# Substitutions in a minibinder against a bacterial NosL family protein

The target was a bacterial NosL family protein: MGRKTKFFSGLAAGAVLFFICASAQADEKKPVEVKKSDKCSVCGMFVAGYPNWISQIIFSDGTYAVFDGPKDMFRYYFNIAKYNPAKKQTDIVAIYVTEYYSAKPAEARKLYFVQGSDVNGPMGAEFIPIESQDKAKEFLKDHHGKKILKFDEIKKEDLR

The starting minibinder was: QEYFEFYDFDGNYIRVPGDDLEEILRAIEEAAEGLTPEQRRSFYGHMKFALEEFLERRRRRRQQ

Predicted structure:
């Protein structure tokens, strides 16, 4: 008993496996609950005052960046090295924005963004994230939008 | 009494009587002191957004 217990290299191996599992768990992404102390990584304003505009990028190490709208999130996304030299786009495990109609976090890559509408965010003109193409078309009409874009259709040049 | 409320760049919560536009503008200008030009542009954009939302909510309530 005691001699085998001291040989519990299996305990050390079990601890290594536990750390590996903990690392894999840390890579799992879900929307973070934004703290009152969180600032937009681009404009430096506290984001808690703008709950309907919160956007976030979550990295594989469990750290995150937050924003007070999709436009600043895209500014960050297109130039991560400027804002965080230790990070790359390949470190991103999730991108969330606040969906316009539900006011809930939703995966940005699954949404439709209306550009050029009369609905402004805290940073002025915005990309309005909408859950479905049909709702985005209705919003486009109702709010005089210019076009509907998917995440990968938005370019750095669209951020003026 | 309704209040115009905002966070400044240091995280201070500011409350101003909502019926005094001059006092609101003065509070915004005071909170903008010491900001860089880029921070000031961002701050004023946020204040414009917050004030427009405040005035719209007040307009809706008075129509109820």
């Amino acid at each position: 008993m005691g001699r085998k217990t001291k040989f519990f290299s299996g305990l050390a191996a079990g601890a290594v496996l536990f750390f590996i599992c903990a690392s894999a768990q840390a890579d799992e992404k879900k929307p973070v609950e934004v703290k009152k102390s969180d600032k937009c990584s681009v404009c430096g304003m506290f984001v808690a005052g703008y709950p309907n505009w919160i956007s976030q990028i979550i990295f594989s190490d469990g750290t995150y960046a937050v924003f007070d709208g999709p436009k600043d999130m895209f500014r960050y996304y297109f130039n991560i090295a400027k804002y965080n030299p230790a990070k790359k786009q390949t470190d991103i495990v999730a991108i969330y924005v606040t969906e316009y109609y539900s006011a809930k976090p939703a995966e940005a890559r699954k949404l439709y963004f209306v550009q050029g509408s009369d609905v402004n965010g805290p940073m002025g003109a915005e990309f309005i994230p909408i859950e479905s193409q049909d709702k985005a078309k209705e919003f486009l009409k109702d709010h005089h939008g210019k076009k509907i874009l998917k995440f990968d259709e938005i370019k750095k040049e669209d951020l003026r | 009494q309704e209040y115009f409320e905002f966070y400044d760049f240091d995280g201070n919560y500011i409350r101003v009587p909502g019926d005094d536009l001059e006092e609101i503008l003065r509070a915004i200008e005071e909170a903008a002191e010491g900001l860089t030009p880029e921070q000031r542009r961002s701050f004023y954009g946020h204040m414009k957004f917050a004030l427009e939302e405040f005035l719209e909510r007040r307009r809706r309530r008075r129509q109820q």

All structures and effects below were computed rather than measured, with each outcome reflecting how a structure prediction rated the interface.

## 1. Y7H/F49T

The first candidate, Y7H/F49T, ranked lower than the starting design, which remained the current lead. Binder F49, on helix 2, had rested against target loop residues Y50, W53, N120, G121 and P122, while Y7, on binder strand 1, had only grazed target M45 and G49. The candidate could not be placed reliably. Threonine probably covered too little of the ring's patch, although Y7H may also have contributed.

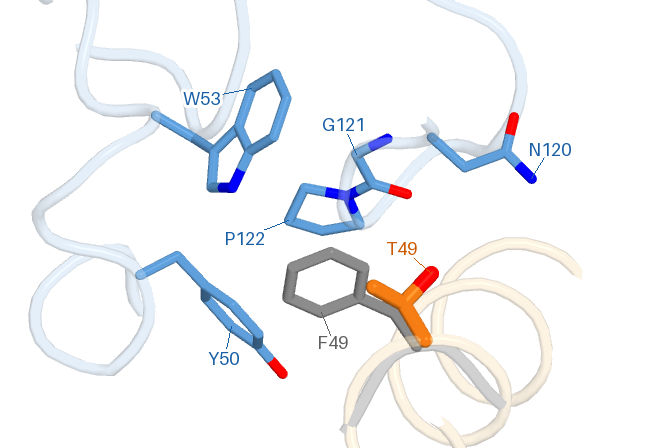
F49T laid onto the earlier pose, with the old side chain gray, the new one orange, and target Y50, W53, N120, G121 and P122 blue. In every panel, a dashed line is a polar contact in that particular model; some don't hold up in repeat predictions, and the text doesn't count them.

## 2. H46R

H46R was disfavored by the calculation. On binder helix 2, H46 had sat among target M45, Y50, P122 and M123 and hydrogen-bonded to target D68. Arginine can pair with aspartate, yet this candidate had no dependable binding mode. The site may have needed the compact ring and its hydrogen-bond geometry more than a positive charge.

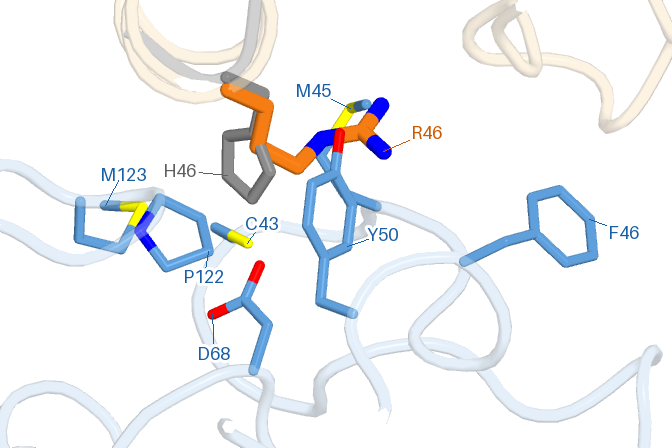
H46R superimposed on the earlier pose, with target C43, M45, F46, Y50, D68, P122 and M123.

## 3. D10V

The predicted effect of D10V was negative. Binder loop residue D10 had only brushed target F46, so its contacts did not explain why the placement became uncertain. Valine branches close to the backbone and may have suited the loop's shape poorly.

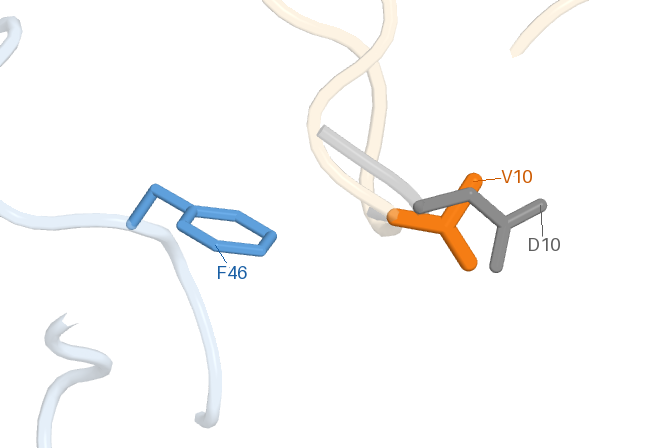
D10V laid onto the earlier pose, beside target F46.

## 4. F49M

F49M ranked below the current lead. With methionine replacing the binder ring that had met target Y50, W53 and N120 through P122, the prediction found no convincing arrangement. Methionine is hydrophobic and fairly large, so this single substitution suggested that the patch preferred a flat, rigid aromatic partner to a flexible chain.

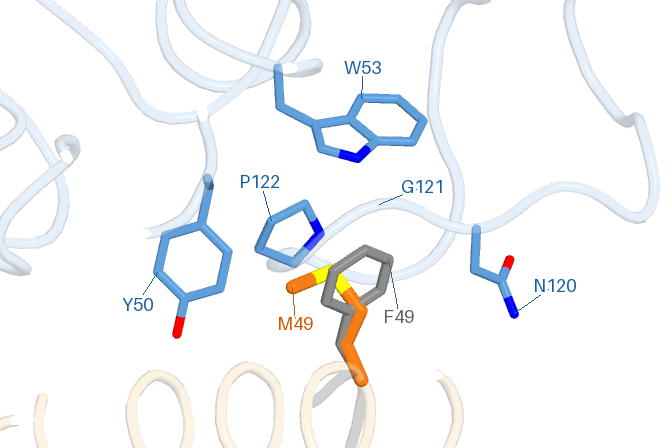
F49M on the earlier pose, with target Y50, W53, N120, G121 and P122.

## 5. D8V

D8V was predicted to be deleterious. D8, on binder strand 1, had made only glancing contact with target F46, but the valine candidate could not be positioned with confidence. The contacts offered no clear reason; aspartate may have helped shape the adjoining binder loop.

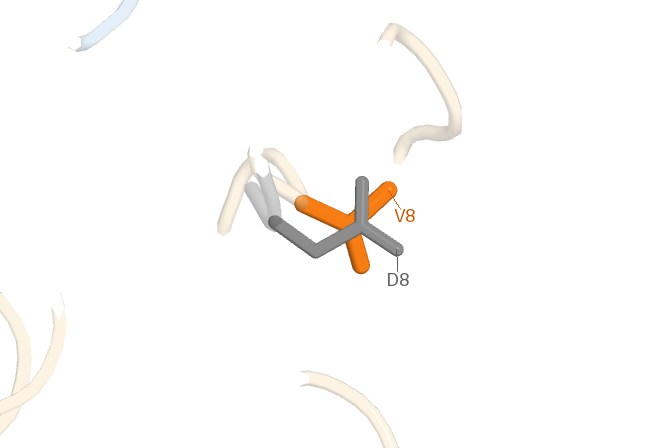
D8V on the binder, with no target residue close enough to draw.

## 6. F9Q/F49G

The calculation disfavored F9Q/F49G. Binder loop residue F9 had lain against target G44 and M45, and binder F49 against the patch around target Y50 and W53. Without both rings, no reliable complex emerged. Glutamine is polar, while glycine offers no side chain and tends to loosen helices, so either could have been responsible.

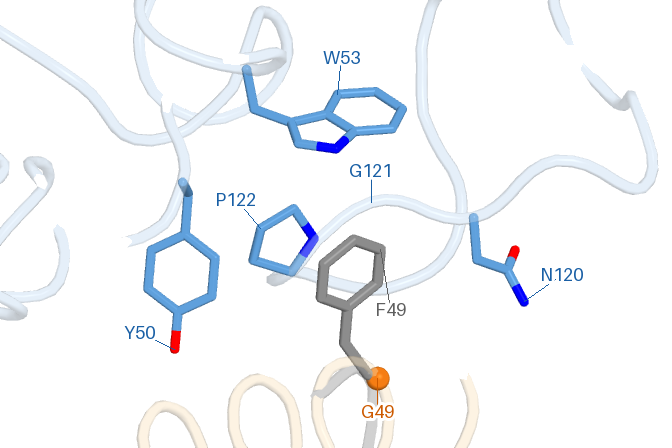
F49G overlaid on the earlier pose, with target Y50, W53, N120, G121 and P122.

## 7. G45R

G45R ranked higher and became the current lead. Glycine at this helix 2 position had scarcely reached target P122, whereas arginine lay against target M123. Arginine has a long hydrocarbon stem beneath its charged tip, which plausibly supplied a surface for the methionine. Replacing glycine may also have steadied the helix.

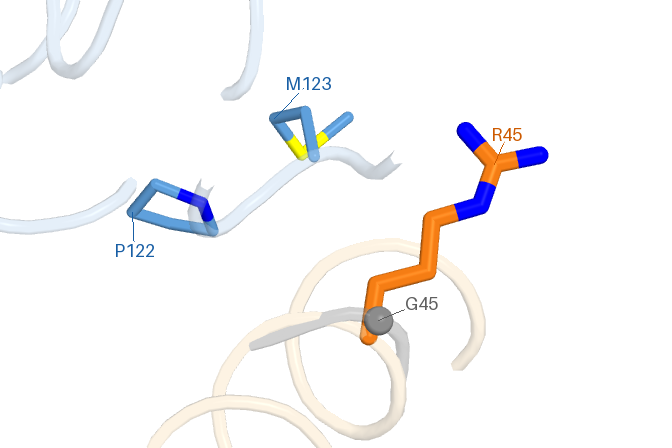
G45R beside target P122 and M123.

## 8. D8E/R45Y

D8E/R45Y had a negative predicted effect, so the current lead kept D8 and R45. Binder E8 skimmed target F46 as aspartate had, and binder Y45 met target M123 as arginine had. With the same partners before and after, the contacts neither explained the decline nor showed which substitution caused it.

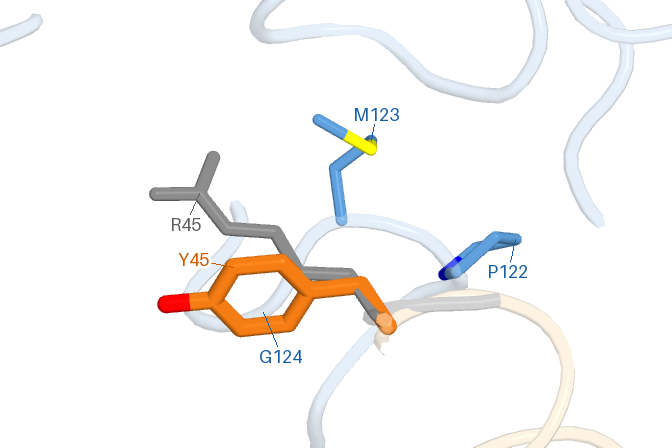
R45Y with target P122, M123 and G124.

## 9. F9L/H46S

F9L/H46S ranked far lower than the current lead. Binder F9 had covered target G44 and M45. Binder H46 had been nestled beside target M45 and Y50, with its hydrogen bond to target D68 and, in this lead, a backbone-to-backbone hydrogen bond with target P122. The candidate's placement was unreliable. Serine was probably too short to fill the histidine's space, but its effect could not be separated from that of F9L.

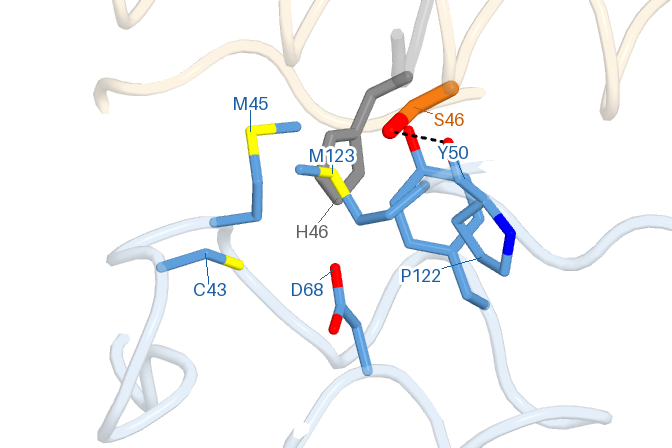
H46S with target C43, M45, Y50, D68, P122 and M123.

## 10. F49P

F49P was strongly disfavored. It removed the binder ring that had spanned target Y50, W53 and N120 through P122, and left no trustworthy binding mode. Proline also lacks the backbone NH needed for helical hydrogen bonding, so it may have distorted helix 2 close to binder H46.

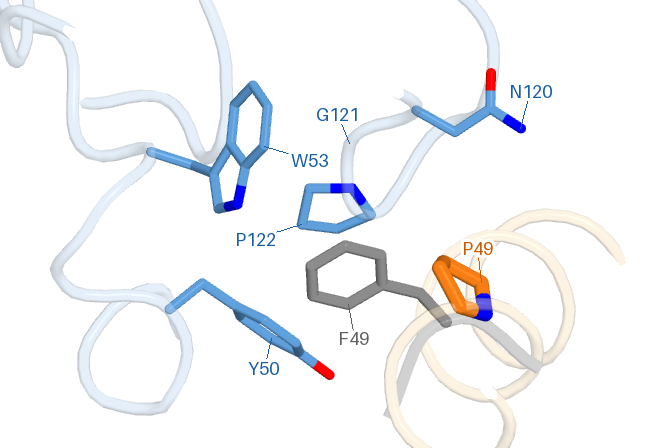
F49P laid onto the earlier pose, with target Y50, W53, N120, G121 and P122.

## 11. G18F/F43Y

G18F/F43Y was predicted to be roughly neutral and was not carried forward. Binder loop position 18 had no consistent target contact with either side chain. On helix 2, Y43 leaned on target M45 just as F43 had. Tyrosine preserves the aromatic ring, and its extra hydroxyl appeared to be tolerated, at least in this pairing.

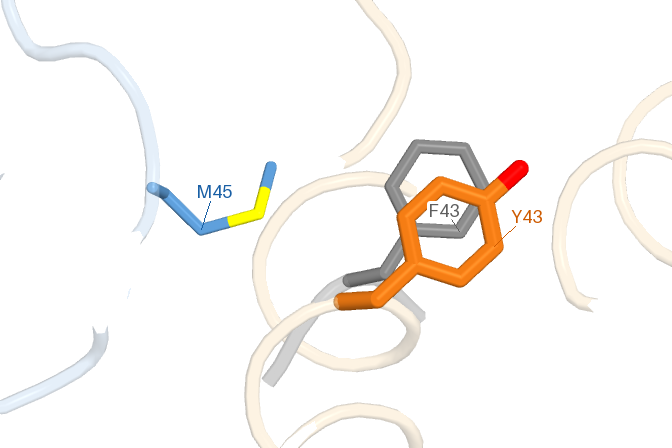
F43Y next to target M45.

## 12. S42I

The calculation strongly favored S42I, which joined G45R in the current lead. Serine on binder helix 2 had contacted target M123; isoleucine kept that partner and also reached target C43. A larger nonpolar side chain probably matched these sulfur-containing residues better than a small hydroxyl did. The backbone hydrogen bond between binder H46 and target P122 disappeared, so a large predicted gain did not require keeping every hydrogen bond.

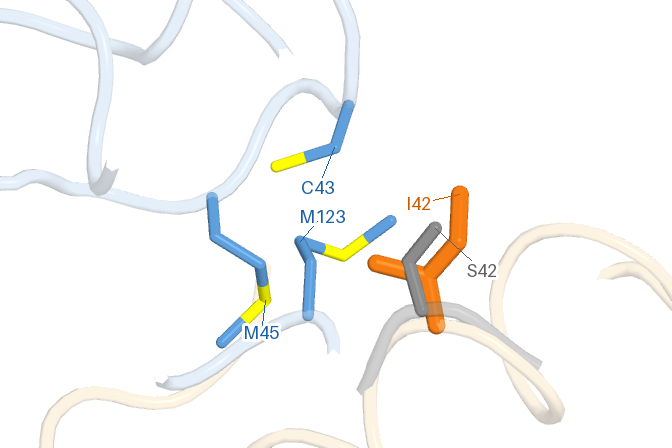
S42I with target C43, M45 and M123.

## 13. M47Q/K48Q

M47Q/K48Q ranked lower and was dropped. On binder helix 2, M47 had lightly touched target Y50, and Q47 made similarly faint contact with target M45 and Y50. Binder position 48 had no persistent target partner in either form. These contacts explained little, though losing a hydrophobic methionine or a charged lysine could have affected the binder's own fold.

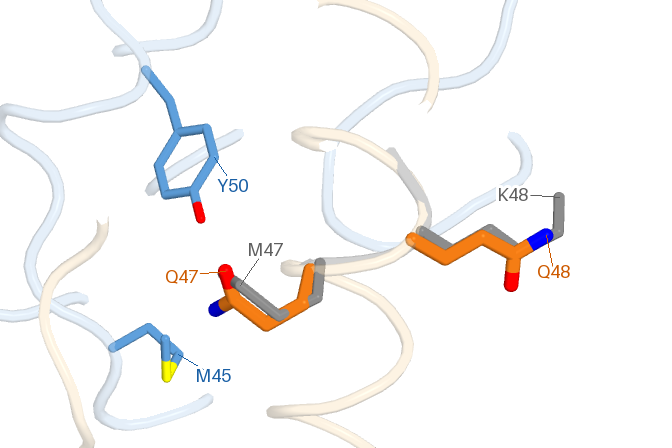
M47Q/K48Q with target M45 and Y50.

## 14. E56R

E56R left the ranking about where it was, and the current lead stayed unchanged. Neither glutamate nor arginine at this position, farther along binder helix 2, engaged the target consistently, which probably explained why a full charge reversal mattered so little.

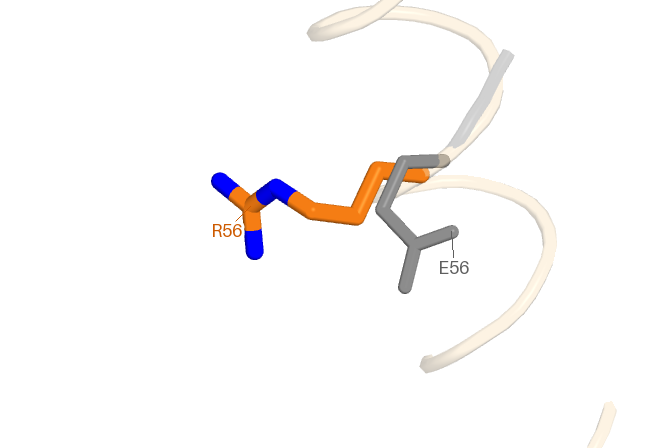
E56R on the binder, with no target residue near enough to show.

## 15. D10Y/E56R

The predicted effect of D10Y/E56R was positive, and both substitutions entered the current lead. Binder Y10 only grazed target F46, as aspartate had, and R56 still lacked a steady partner. The new contact appeared elsewhere, with binder Y7 settling against target F46.

Because E56R alone had been neutral, D10Y was the likelier source of the gain, although it was never tested without R56. Tyrosine may have shifted the loop and neighboring strand. Valine had been disfavored here in an earlier background, so simply removing the charge seemed insufficient.

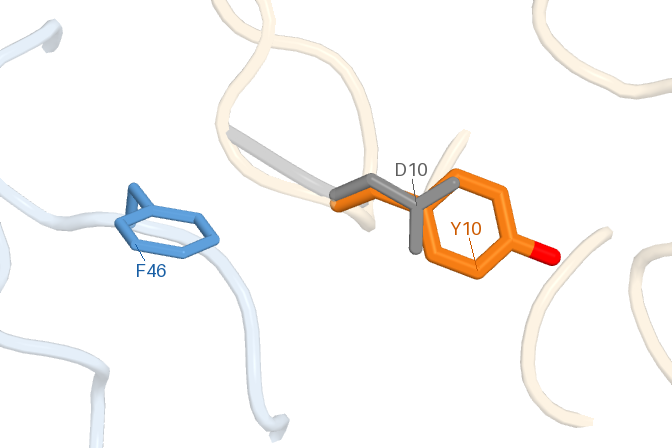
D10Y beside target F46.

## 16. F43W/R45V

F43W/R45V was predicted to be deleterious. Binder W43 still met target M45, and V45 still met target M123. Elsewhere, binder I42 gained contact with target M45, while binder Y7 lost its hold on target F46. The bulkier ring or the shorter, branched valine may have changed how the binder sat, but neither was tested alone.

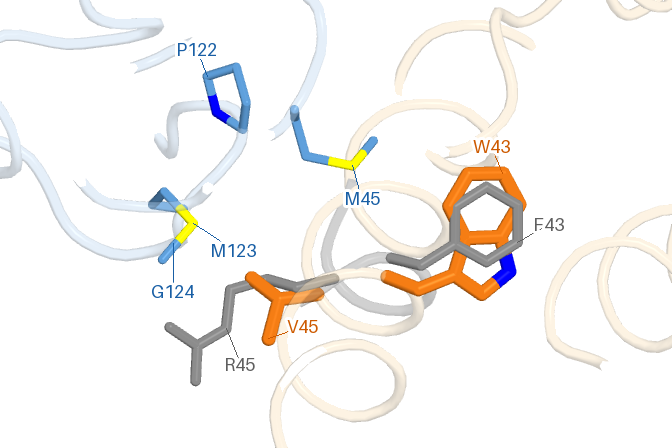
F43W/R45V with target M45, P122, M123 and G124.

## 17. I42K/F49V

I42K/F49V ranked far below the current lead. Binder I42 had fitted against target C43 and M123, and F49 against the patch around target Y50 and W53; the candidate had no credible placement. Lysine brought charge to a nonpolar contact, while valine lacked the ring's reach. Both were plausible causes, and their shares remained unknown.

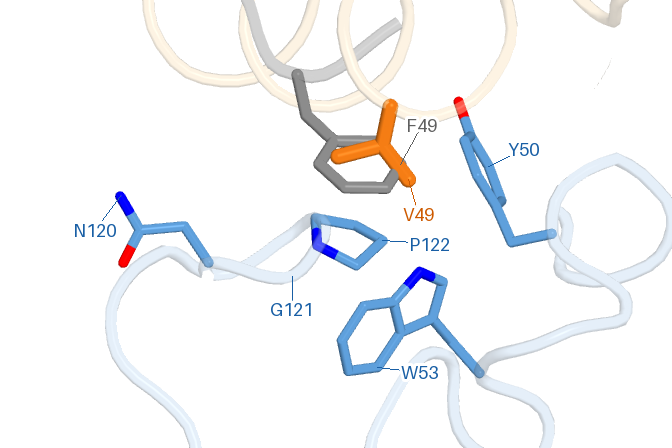
F49V with target Y50, W53, N120, G121 and P122.

## 18. Y7M

Y7M came out about neutral in the calculation and was not kept. On binder strand 1, tyrosine had rested against target F46, A48 and G49, whereas methionine contacted target K36 and F46. Keeping target F46 while exchanging the other partners apparently made for an even trade.

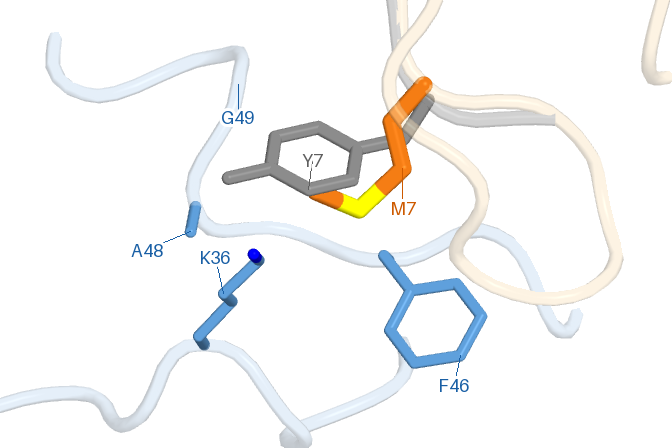
Y7M with target K36, F46, A48 and G49.

## The final design and what the predictions favored

The best design overall was candidate 15, which carried D10Y/S42I/G45R/E56R and ranked far higher than the start, with a confidently predicted interface.

Its sequence was: QEYFEFYDFYGNYIRVPGDDLEEILRAIEEAAEGLTPEQRRIFYRHMKFALEEFLRRRRRRRQQ

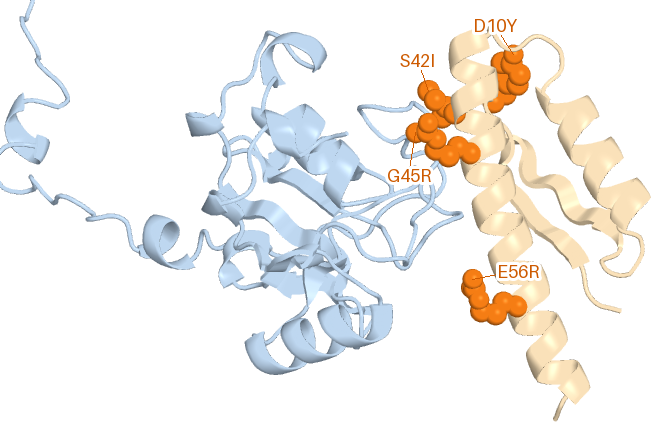
The whole final complex, with the target pale blue, the binder pale orange, and side chains that differ from the start as orange spheres.

The predictions favored a binder that laid aromatic and nonpolar groups across the target's loops, mainly from helix 2. Binder F49 covered target Y50, W53 and N120 through P122, and binder H46 combined a close fit with a hydrogen bond to target D68. Every candidate that replaced either ranked lower. The clearest gain came from hydrophobic isoleucine at binder position 42, against target C43 and M123, and the long arginine at binder position 45 was favored over glycine beside target M123.

Around that center, binder F9 and F43 supplied rings against target M45, although neither was varied alone. Binder position 7 accepted tyrosine or methionine against target F46. Tyrosine appeared useful at binder position 10, perhaps indirectly, while R56 showed no benefit by itself.

The predictions argued against methionine or proline at binder position 49, arginine at 46, and valine at 8 or 10, even though those last two positions hardly met the target. Small side chains at binder positions 46 and 49, lysine at 42 and loss of the ring at 9 also looked best avoided, with the caution that each was seen only alongside another substitution.